# Editing a minibinder against an archaeal DUF47 protein

The target was a DUF47 family protein, or possibly one domain of it, from a Candidatus Bathyarchaeota archaeon. The site was a long, mostly helical surface mixing hydrophobic and charged side chains, and the binder was a 63-residue, two-helix miniprotein. All structures were modelled, and every binding outcome was a prediction from those models, not a measurement.

Target: MMQQAQKFMIDITNFLPQDNLIEKYESYIDNRISHLNSLLVGTEEYLKTLIRKGEASRVPQVLESQMKEIKQYVAETYLKIGNIKEYMDYLEYKERDTIIPLVDKTLSKWDEAISKLDENLAKLSSMF

Starting binder: MSKIKKFLRKENIRIEIAEKLFEIVDIIIKILKTKDKEEQEKYLEEFQEGIKKKKKVIEKLDE

A model of the two together, with the target as the first chain:
Amino acid sequence: MMQQAQKFMIDITNFLPQDNLIEKYESYIDNRISHLNSLLVGTEEYLKTLIRKGEASRVPQVLESQMKEIKQYVAETYLKIGNIKEYMDYLEYKERDTIIPLVDKTLSKWDEAISKLDENLAKLSSMF
Amino acid sequence: MSKIKKFLRKENIRIEIAEKLFEIVDIIIKILKTKDKEEQEKYLEEFQEGIKKKKKVIEKLDE
């Protein structure tokens, strides 16, 4: 337990001074948002193809698979952003009292999405 | 200070983008509830329109 906590701290301290920590956070979340958008575009195109080919009966299974992938992606992002926020707070990062409330708001939105995805996946399971 | 103001502006945009993305995910349930092919196509158009509207919000990050 102590070694894993120290390793996690060492991994985060590889972020350079305060400016680089903010830049690392921004690069990370922008990349995650971009990839999530690609997953949604791909899902839409695939569903259109299934319906055009007369394979609409496959739509529920495809959506379940896509929602599981999206949920895993959102949950991973939520955890990573949470870890970066805790590191900012632990180091008493300059200006953290201004930064952390907005990062918390971002985390809240991703957490709401996880809850919604769980609800949707439960509905899909009841359909089968 | 100027760097922090830029971060605050961009983070608020990121929150708006997340809201838009997750609204698009909610359309999935509408597609699953319908058995009519015409209604399925209607909700897929709504899905596509959501993706287009969200693209405009993402572009604000580069301003």
């Amino acid at each position: 337990m102590m070694q894993q906590a120290q390793k996690f701290m060492i991994d985060i301290t590889n972020f350079l001074p305060q400016d680089n920590l903010i830049e690392k956070y921004e690069s990370y979340i922008d990349n995650r948002i971009s990839h999530l958008n690609s997953l949604l575009v791909g899902t839409e195109e695939y569903l259109k193809t299934l319906i055009r080919k007369g394979e609409a009966s496959r739509v529920p299974q495809v959506l379940e698979s896509q929602m599981k992938e999206i949920k895993q992606y959102v949950a991973e992002t939520y955890l990573k952003i949470g870890n970066i926020k805790e590191y900012m707070d632990y180091l008493e990062y300059k200006e953290r009292d201004t930064i952390i409330p907005l990062v918390d708001k971002t985390l809240s939105k991703w957490d709401e999405a996880i809850s919604k995805l769980d609800e949707n996946l439960a509905k899909l399971s009841s359909m089968f | 200070m100027s760097k922090i103001k830029k971060f605050l502006r961009k983070e608020n945009i990121r929150i708006e983008i997340a809201e838009k993305l997750f609204e698009i995910v909610d359309i999935i349930i509408k597609i699953l509830k319908t058995k009519d092919k015409e209604e399925q196509e209607k909700y897929l158009e709504e899905f596509q329109e959501g993706i287009k509207k969200k693209k405009k919000v993402i572009e604000k990050l580069d301003e």

The starting design served as the first running best. Edited residues always belong to the binder, and their contact partners to the target.

## 1. L8D

Binder L8 packed against target T98 and L102. The L8D variant's predicted affinity sank below the running best. Aspartate kept L102 but lost T98, and a short, charged side chain probably suited this greasy patch poorly.

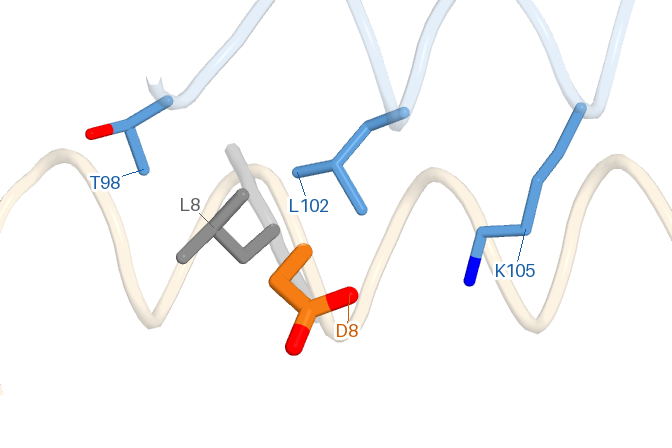
L8D near target T98, L102 and K105, with the old side chain gray, the new one orange and target residues blue. Here and below, any dashes link polar atoms that lie close in one sampled model; the text counts only contacts that most of the models share.

## 2. K3R/R14Q/F22Q

K3 formed a salt bridge with target E23, R14 bridged to E26 and D30, and F22 lay against L36, V74, W110 and A113. In this variant, predicted binding was far weaker than in the running best. No reliable pose emerged. Losing R14's charge or F22's hydrophobic bulk could each have been responsible.

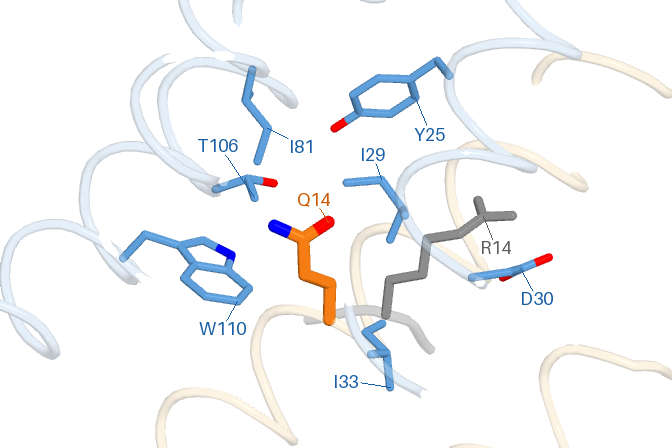
R14Q near target I29, D30, I33 and W110.

## 3. D26W/E41R/F47Y

D26 rested on target K116 and F47 on E44, while E41 had no steady partner. The predicted verdict was strongly unfavorable. The binder could not be placed with confidence. Tryptophan may have been too bulky beside K116, but no edit was tested alone.

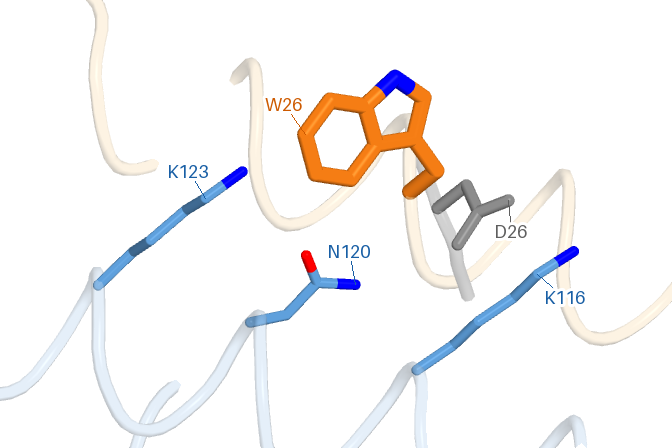
D26W near target K116, N120 and K123.

## 4. F7Y/I28Q/L44F

F7 nestled among target I22, Y25, E26 and I99, I28 touched L63 and M67, and L44 touched K48. Owing to these edits, the complex was predicted to weaken sharply. Its arrangement became uncertain. Adding polar groups at two largely hydrophobic contacts, binder positions 7 and 28, was a plausible cause.

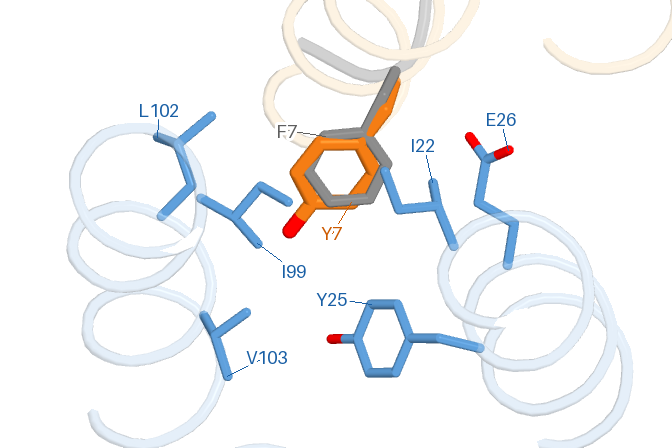
F7Y near target I22, Y25, E26 and I99.

## 5. F22H/I51S/L61M

Binder F22 occupied the patch around target W110, binder I51 touched V41, and L61 grazed D30. The takeaway: predicted binding deteriorated badly. There was no trustworthy pose to inspect. As in candidate 2, position 22 had become more polar, though serine also stripped hydrophobic surface from position 51.

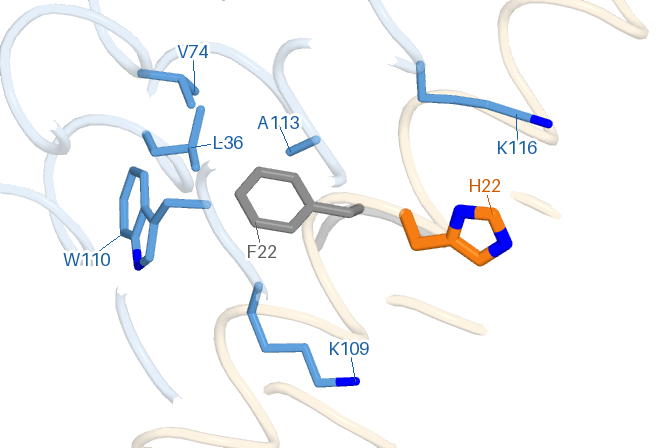
F22H laid onto the earlier design's pose, near target L36, V74, W110 and A113.

## 6. K3V/F7M/L21V

K3 paired with target E23, F7 sat between I22, Y25, E26 and I99, and L21 reached L36, N37 and L40. The mutant was expected to bind less avidly than the running best. V3 traded the salt bridge for contact with target I22, M7 lost E26, and V21 kept only L40. Thinner packing and the missing charge pair may both have mattered.

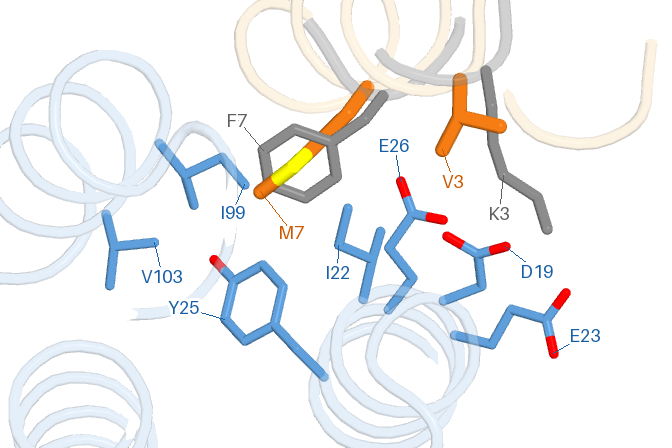
F7M and K3V near target I22, E23, Y25 and I99.

## 7. K10G/D26N

K10 only brushed target E26, and binder D26 leaned on K116. The variant's affinity probably fell below the running best. G10 had no steady contact, N26 merely grazed N120 and K123, and the binder shifted, losing K3's bridge to target E23. Glycine may have loosened the helix, while asparagine removed a negative charge beside a lysine.

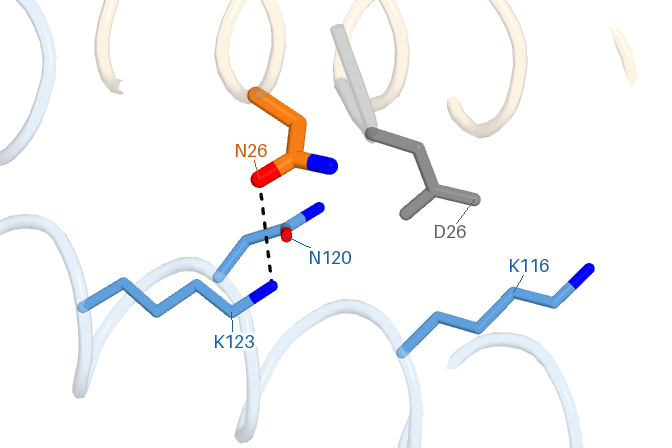
D26N near target K116, N120 and K123.

## 8. L8G/E19W

L8 covered target T98 and L102, and E19 formed a salt bridge with K109. In this variant, modelled binding was much weaker than in the running best. No dependable pose was found. Removing leucine's packing may have hurt, as in candidate 1, but a charge pair had also been removed.

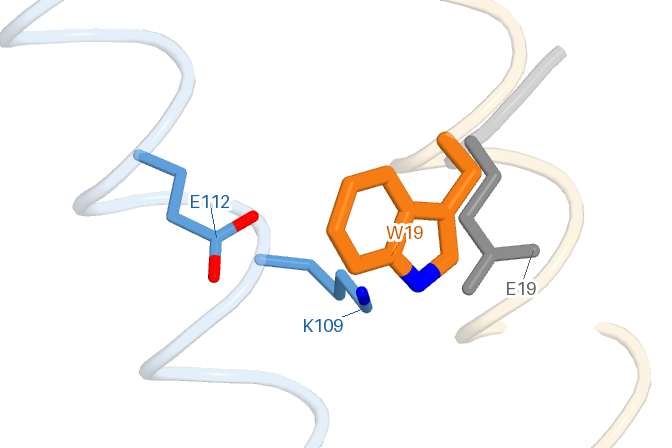
E19W laid onto the earlier design's pose, near target K109 and E112.

## 9. I29E/Q48R

Binder I29 touched target N120, and Q48 skimmed E44 and K48. The predicted verdict was favorable, making this the running best. E29 formed salt bridges with target K116 and K123, and R48 settled against E44. Both new charges complemented their neighbors, which likely helped, although their shares could not be separated.

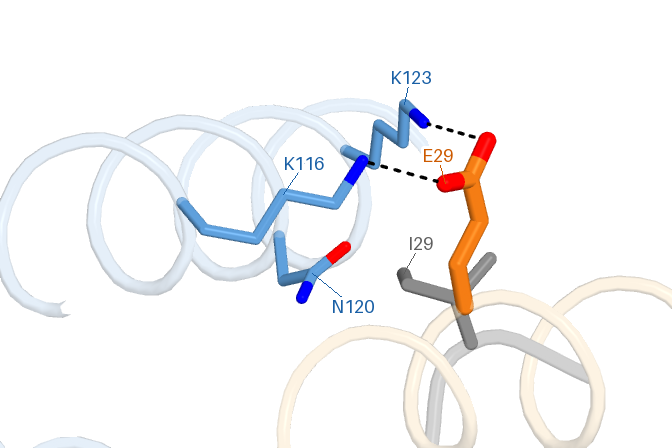
I29E near target K116, N120 and K123.

## 10. V25I/F47Y/K54L

V25 touched target K116 and L117, with a backbone hydrogen bond to N120. F47 lay on L40, T43 and E44, and K54 hovered near L36, N37 and L40. With these edits the complex was predicted to strengthen, and all were carried forward.

I25 packed against target L117, L54 met N37, and Y47 hydrogen-bonded to the backbone of L40. The new hydrogen bond and added hydrophobic surface may both have contributed. F47Y had also appeared in candidate 3, so it was evidently tolerable in at least one context.

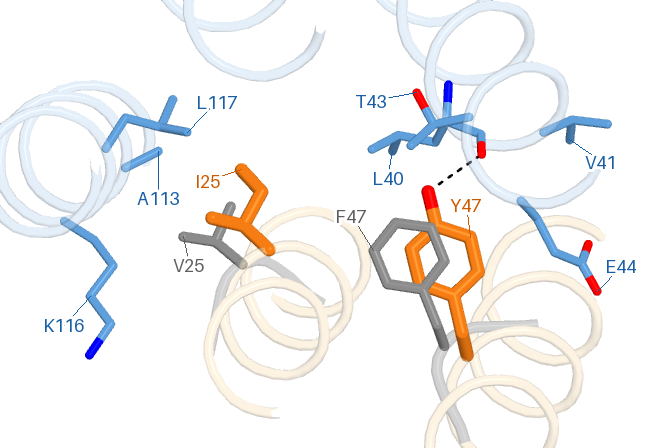
V25I and F47Y near target L40, E44, K116 and L117.

## 11. I15M/I24V/L44F

I15 touched target K105, T106 and K109, I24 touched L40, and L44 spanned L47, K48 and I51. The takeaway: predicted binding deteriorated. M15 lost K109, F44 lost K48, and the smaller V24 kept L40. All three stayed hydrophobic, so shape was the likelier problem.

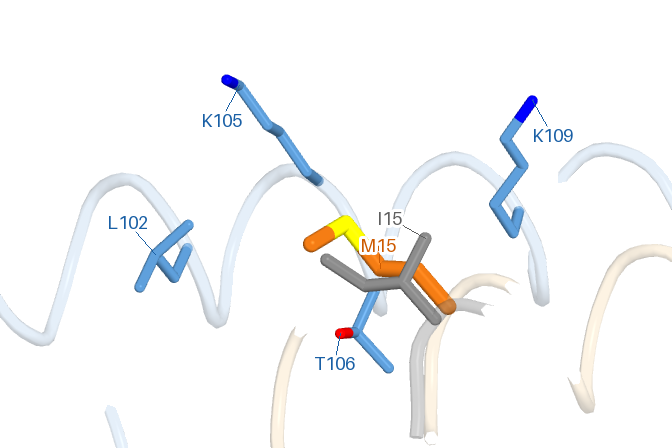
I15M near target L102, K105, T106 and K109.

## 12. L44T/R48N

L44 rested on target L47, K48 and I51, while R48 bridged to E44 despite sitting near the positive K48. The mutant was expected to bind far less avidly than the running best. Its placement was unreliable. Shedding hydrophobic packing and a salt bridge together may have unmoored the binder's second helix.

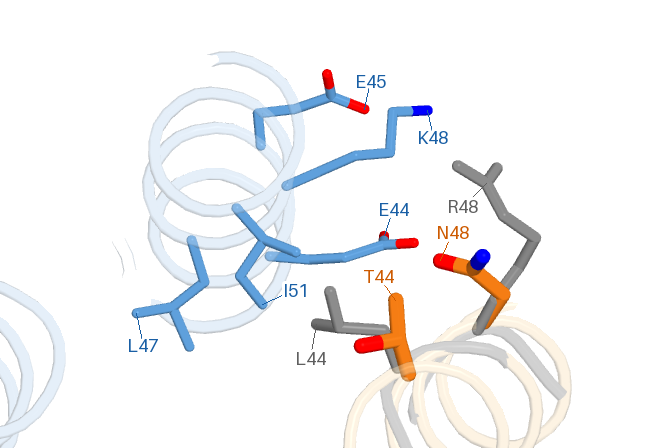
L44T and R48N laid onto the earlier design's pose, near target E44, L47, K48 and I51.

## 13. K35E/K37H/E41D

K35 sat in the binder's loop without a steady partner, K37 touched target I51, and E41 grazed it. The variant's predicted affinity stayed about level, so the running best was kept. E35 remained free, H37 only brushed A56, and D41 still grazed I51. These peripheral positions seemed to contribute little.

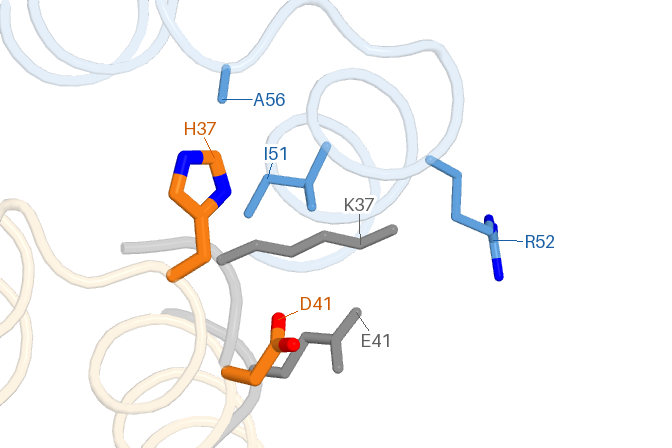
K37H and E41D near target I51, R52 and A56.

## 14. I31T

I31 contacted target L47 and L63. In this variant, modelled binding was about as strong as in the running best, which stayed in place. Threonine kept only L63, while binder Y47 gained a hydrogen bond to target Q66. Small gains and losses may have cancelled.

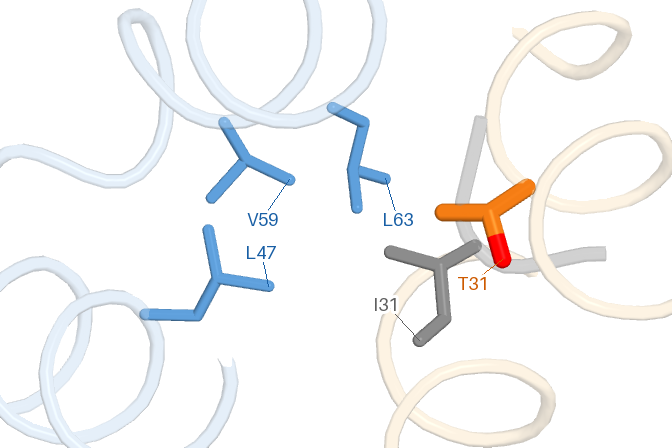
I31T near target L47, V59 and L63.

## 15. F22I

Binder F22 now lay against target K109, W110 and A113. The predicted verdict was favorable, and F22I joined the running best. Isoleucine contacted E112, A113 and K116, while binder F7 gained target V103 and I15 gained L102. A smaller side chain that remained hydrophobic, unlike the earlier glutamine and histidine, perhaps let the helix seat better.

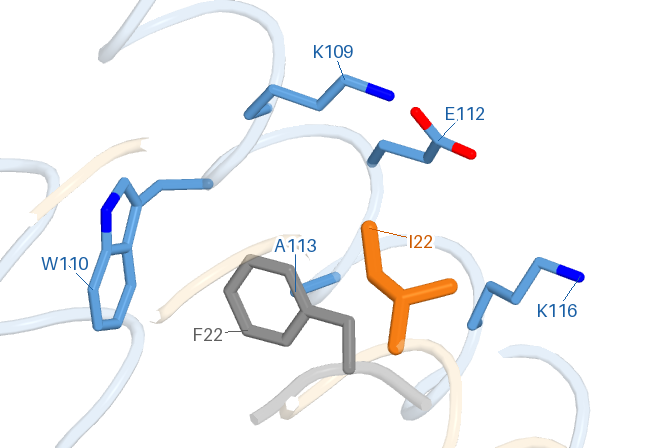
F22I near target K109, W110, E112, A113 and K116.

## 16. N12K/K33E/Q40K

N12 touched target L102, K33 sat near the like-charged K123, and Q40 touched I51. With these edits the complex was predicted to hold about as before, and none was kept. Both new lysines retained the old contacts, and E33 bridged to K123. Any benefit may have been offset by binder I15 losing target L102.

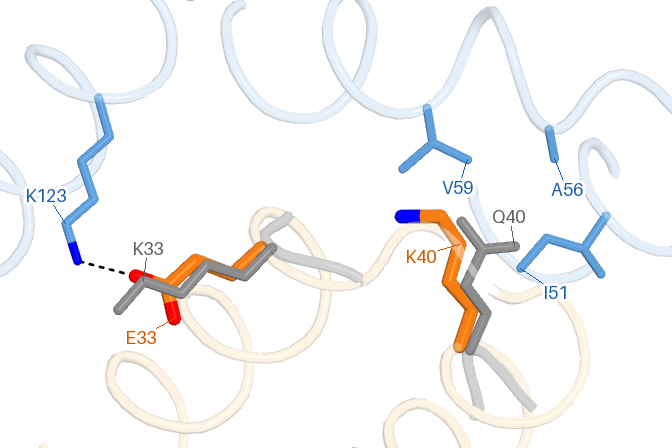
Q40K and K33E near target I51, A56, V59 and K123.

## 17. K33E/K55T

K33 still faced target K123, and K55 skimmed N37. The takeaway: predicted binding held roughly steady, leaving the running best unchanged. E33 again formed its bridge and T55 still skimmed N37, but contacts with target L102 and V103 were lost elsewhere. In neither pairing did relieving the charge clash bring a net gain.

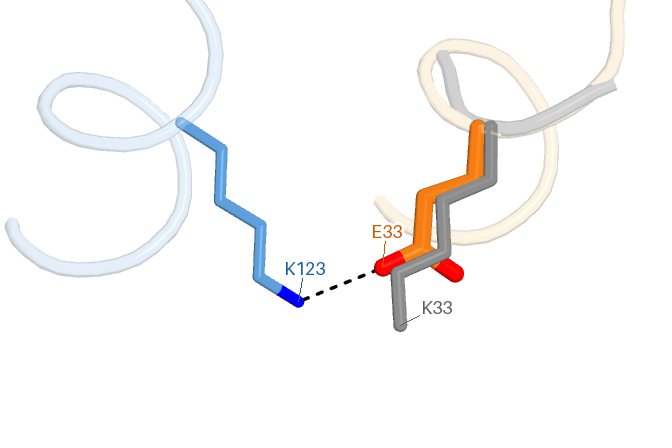
K33E near target K123.

## What the target wants from a binder

The overall best was candidate 15, carrying F22I/V25I/I29E/F47Y/Q48R/K54L. It had a confidently modelled interface and was predicted to bind far better than the start.

Final binder: MSKIKKFLRKENIRIEIAEKLIEIIDIIEKILKTKDKEEQEKYLEEYREGIKKLKKVIEKLDE

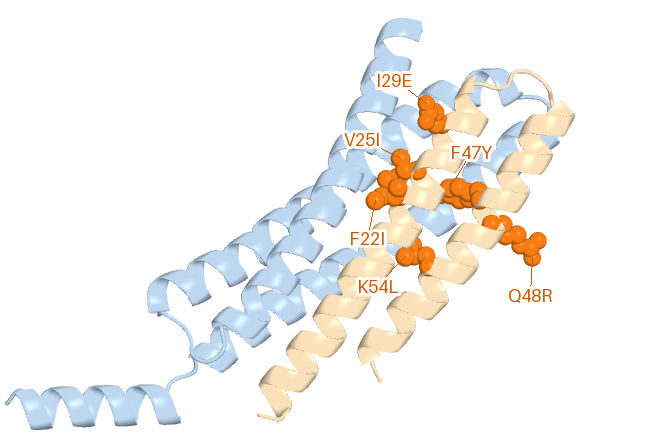
The final complex, with the target pale blue, the binder pale orange and side chains that differ from the start as orange spheres.

The predictions favored a hydrophobic stripe along the binder's first helix: F7 and L8 around target I99 and L102, I22 and I25 around A113, and I28 on L63 and M67. On the second helix, they favored L44 against target L47 and I51, and Y47 reaching the backbone of L40.

Around that stripe, the favored designs matched charges. Binder K3, R14 and R48 met target E23, E26/D30 and E44, while binder D26 and E29 met K116 and K123. Binder positions 31, 33, 35, 37 and 41 tolerated the changes tried.

The predictions argued against polar or tiny side chains at the main hydrophobic contacts, and against removing established charge pairs. Most of that evidence came from combined edits. The clearest single-edit lessons were to avoid aspartate at binder position 8 and to prefer isoleucine over phenylalanine at position 22.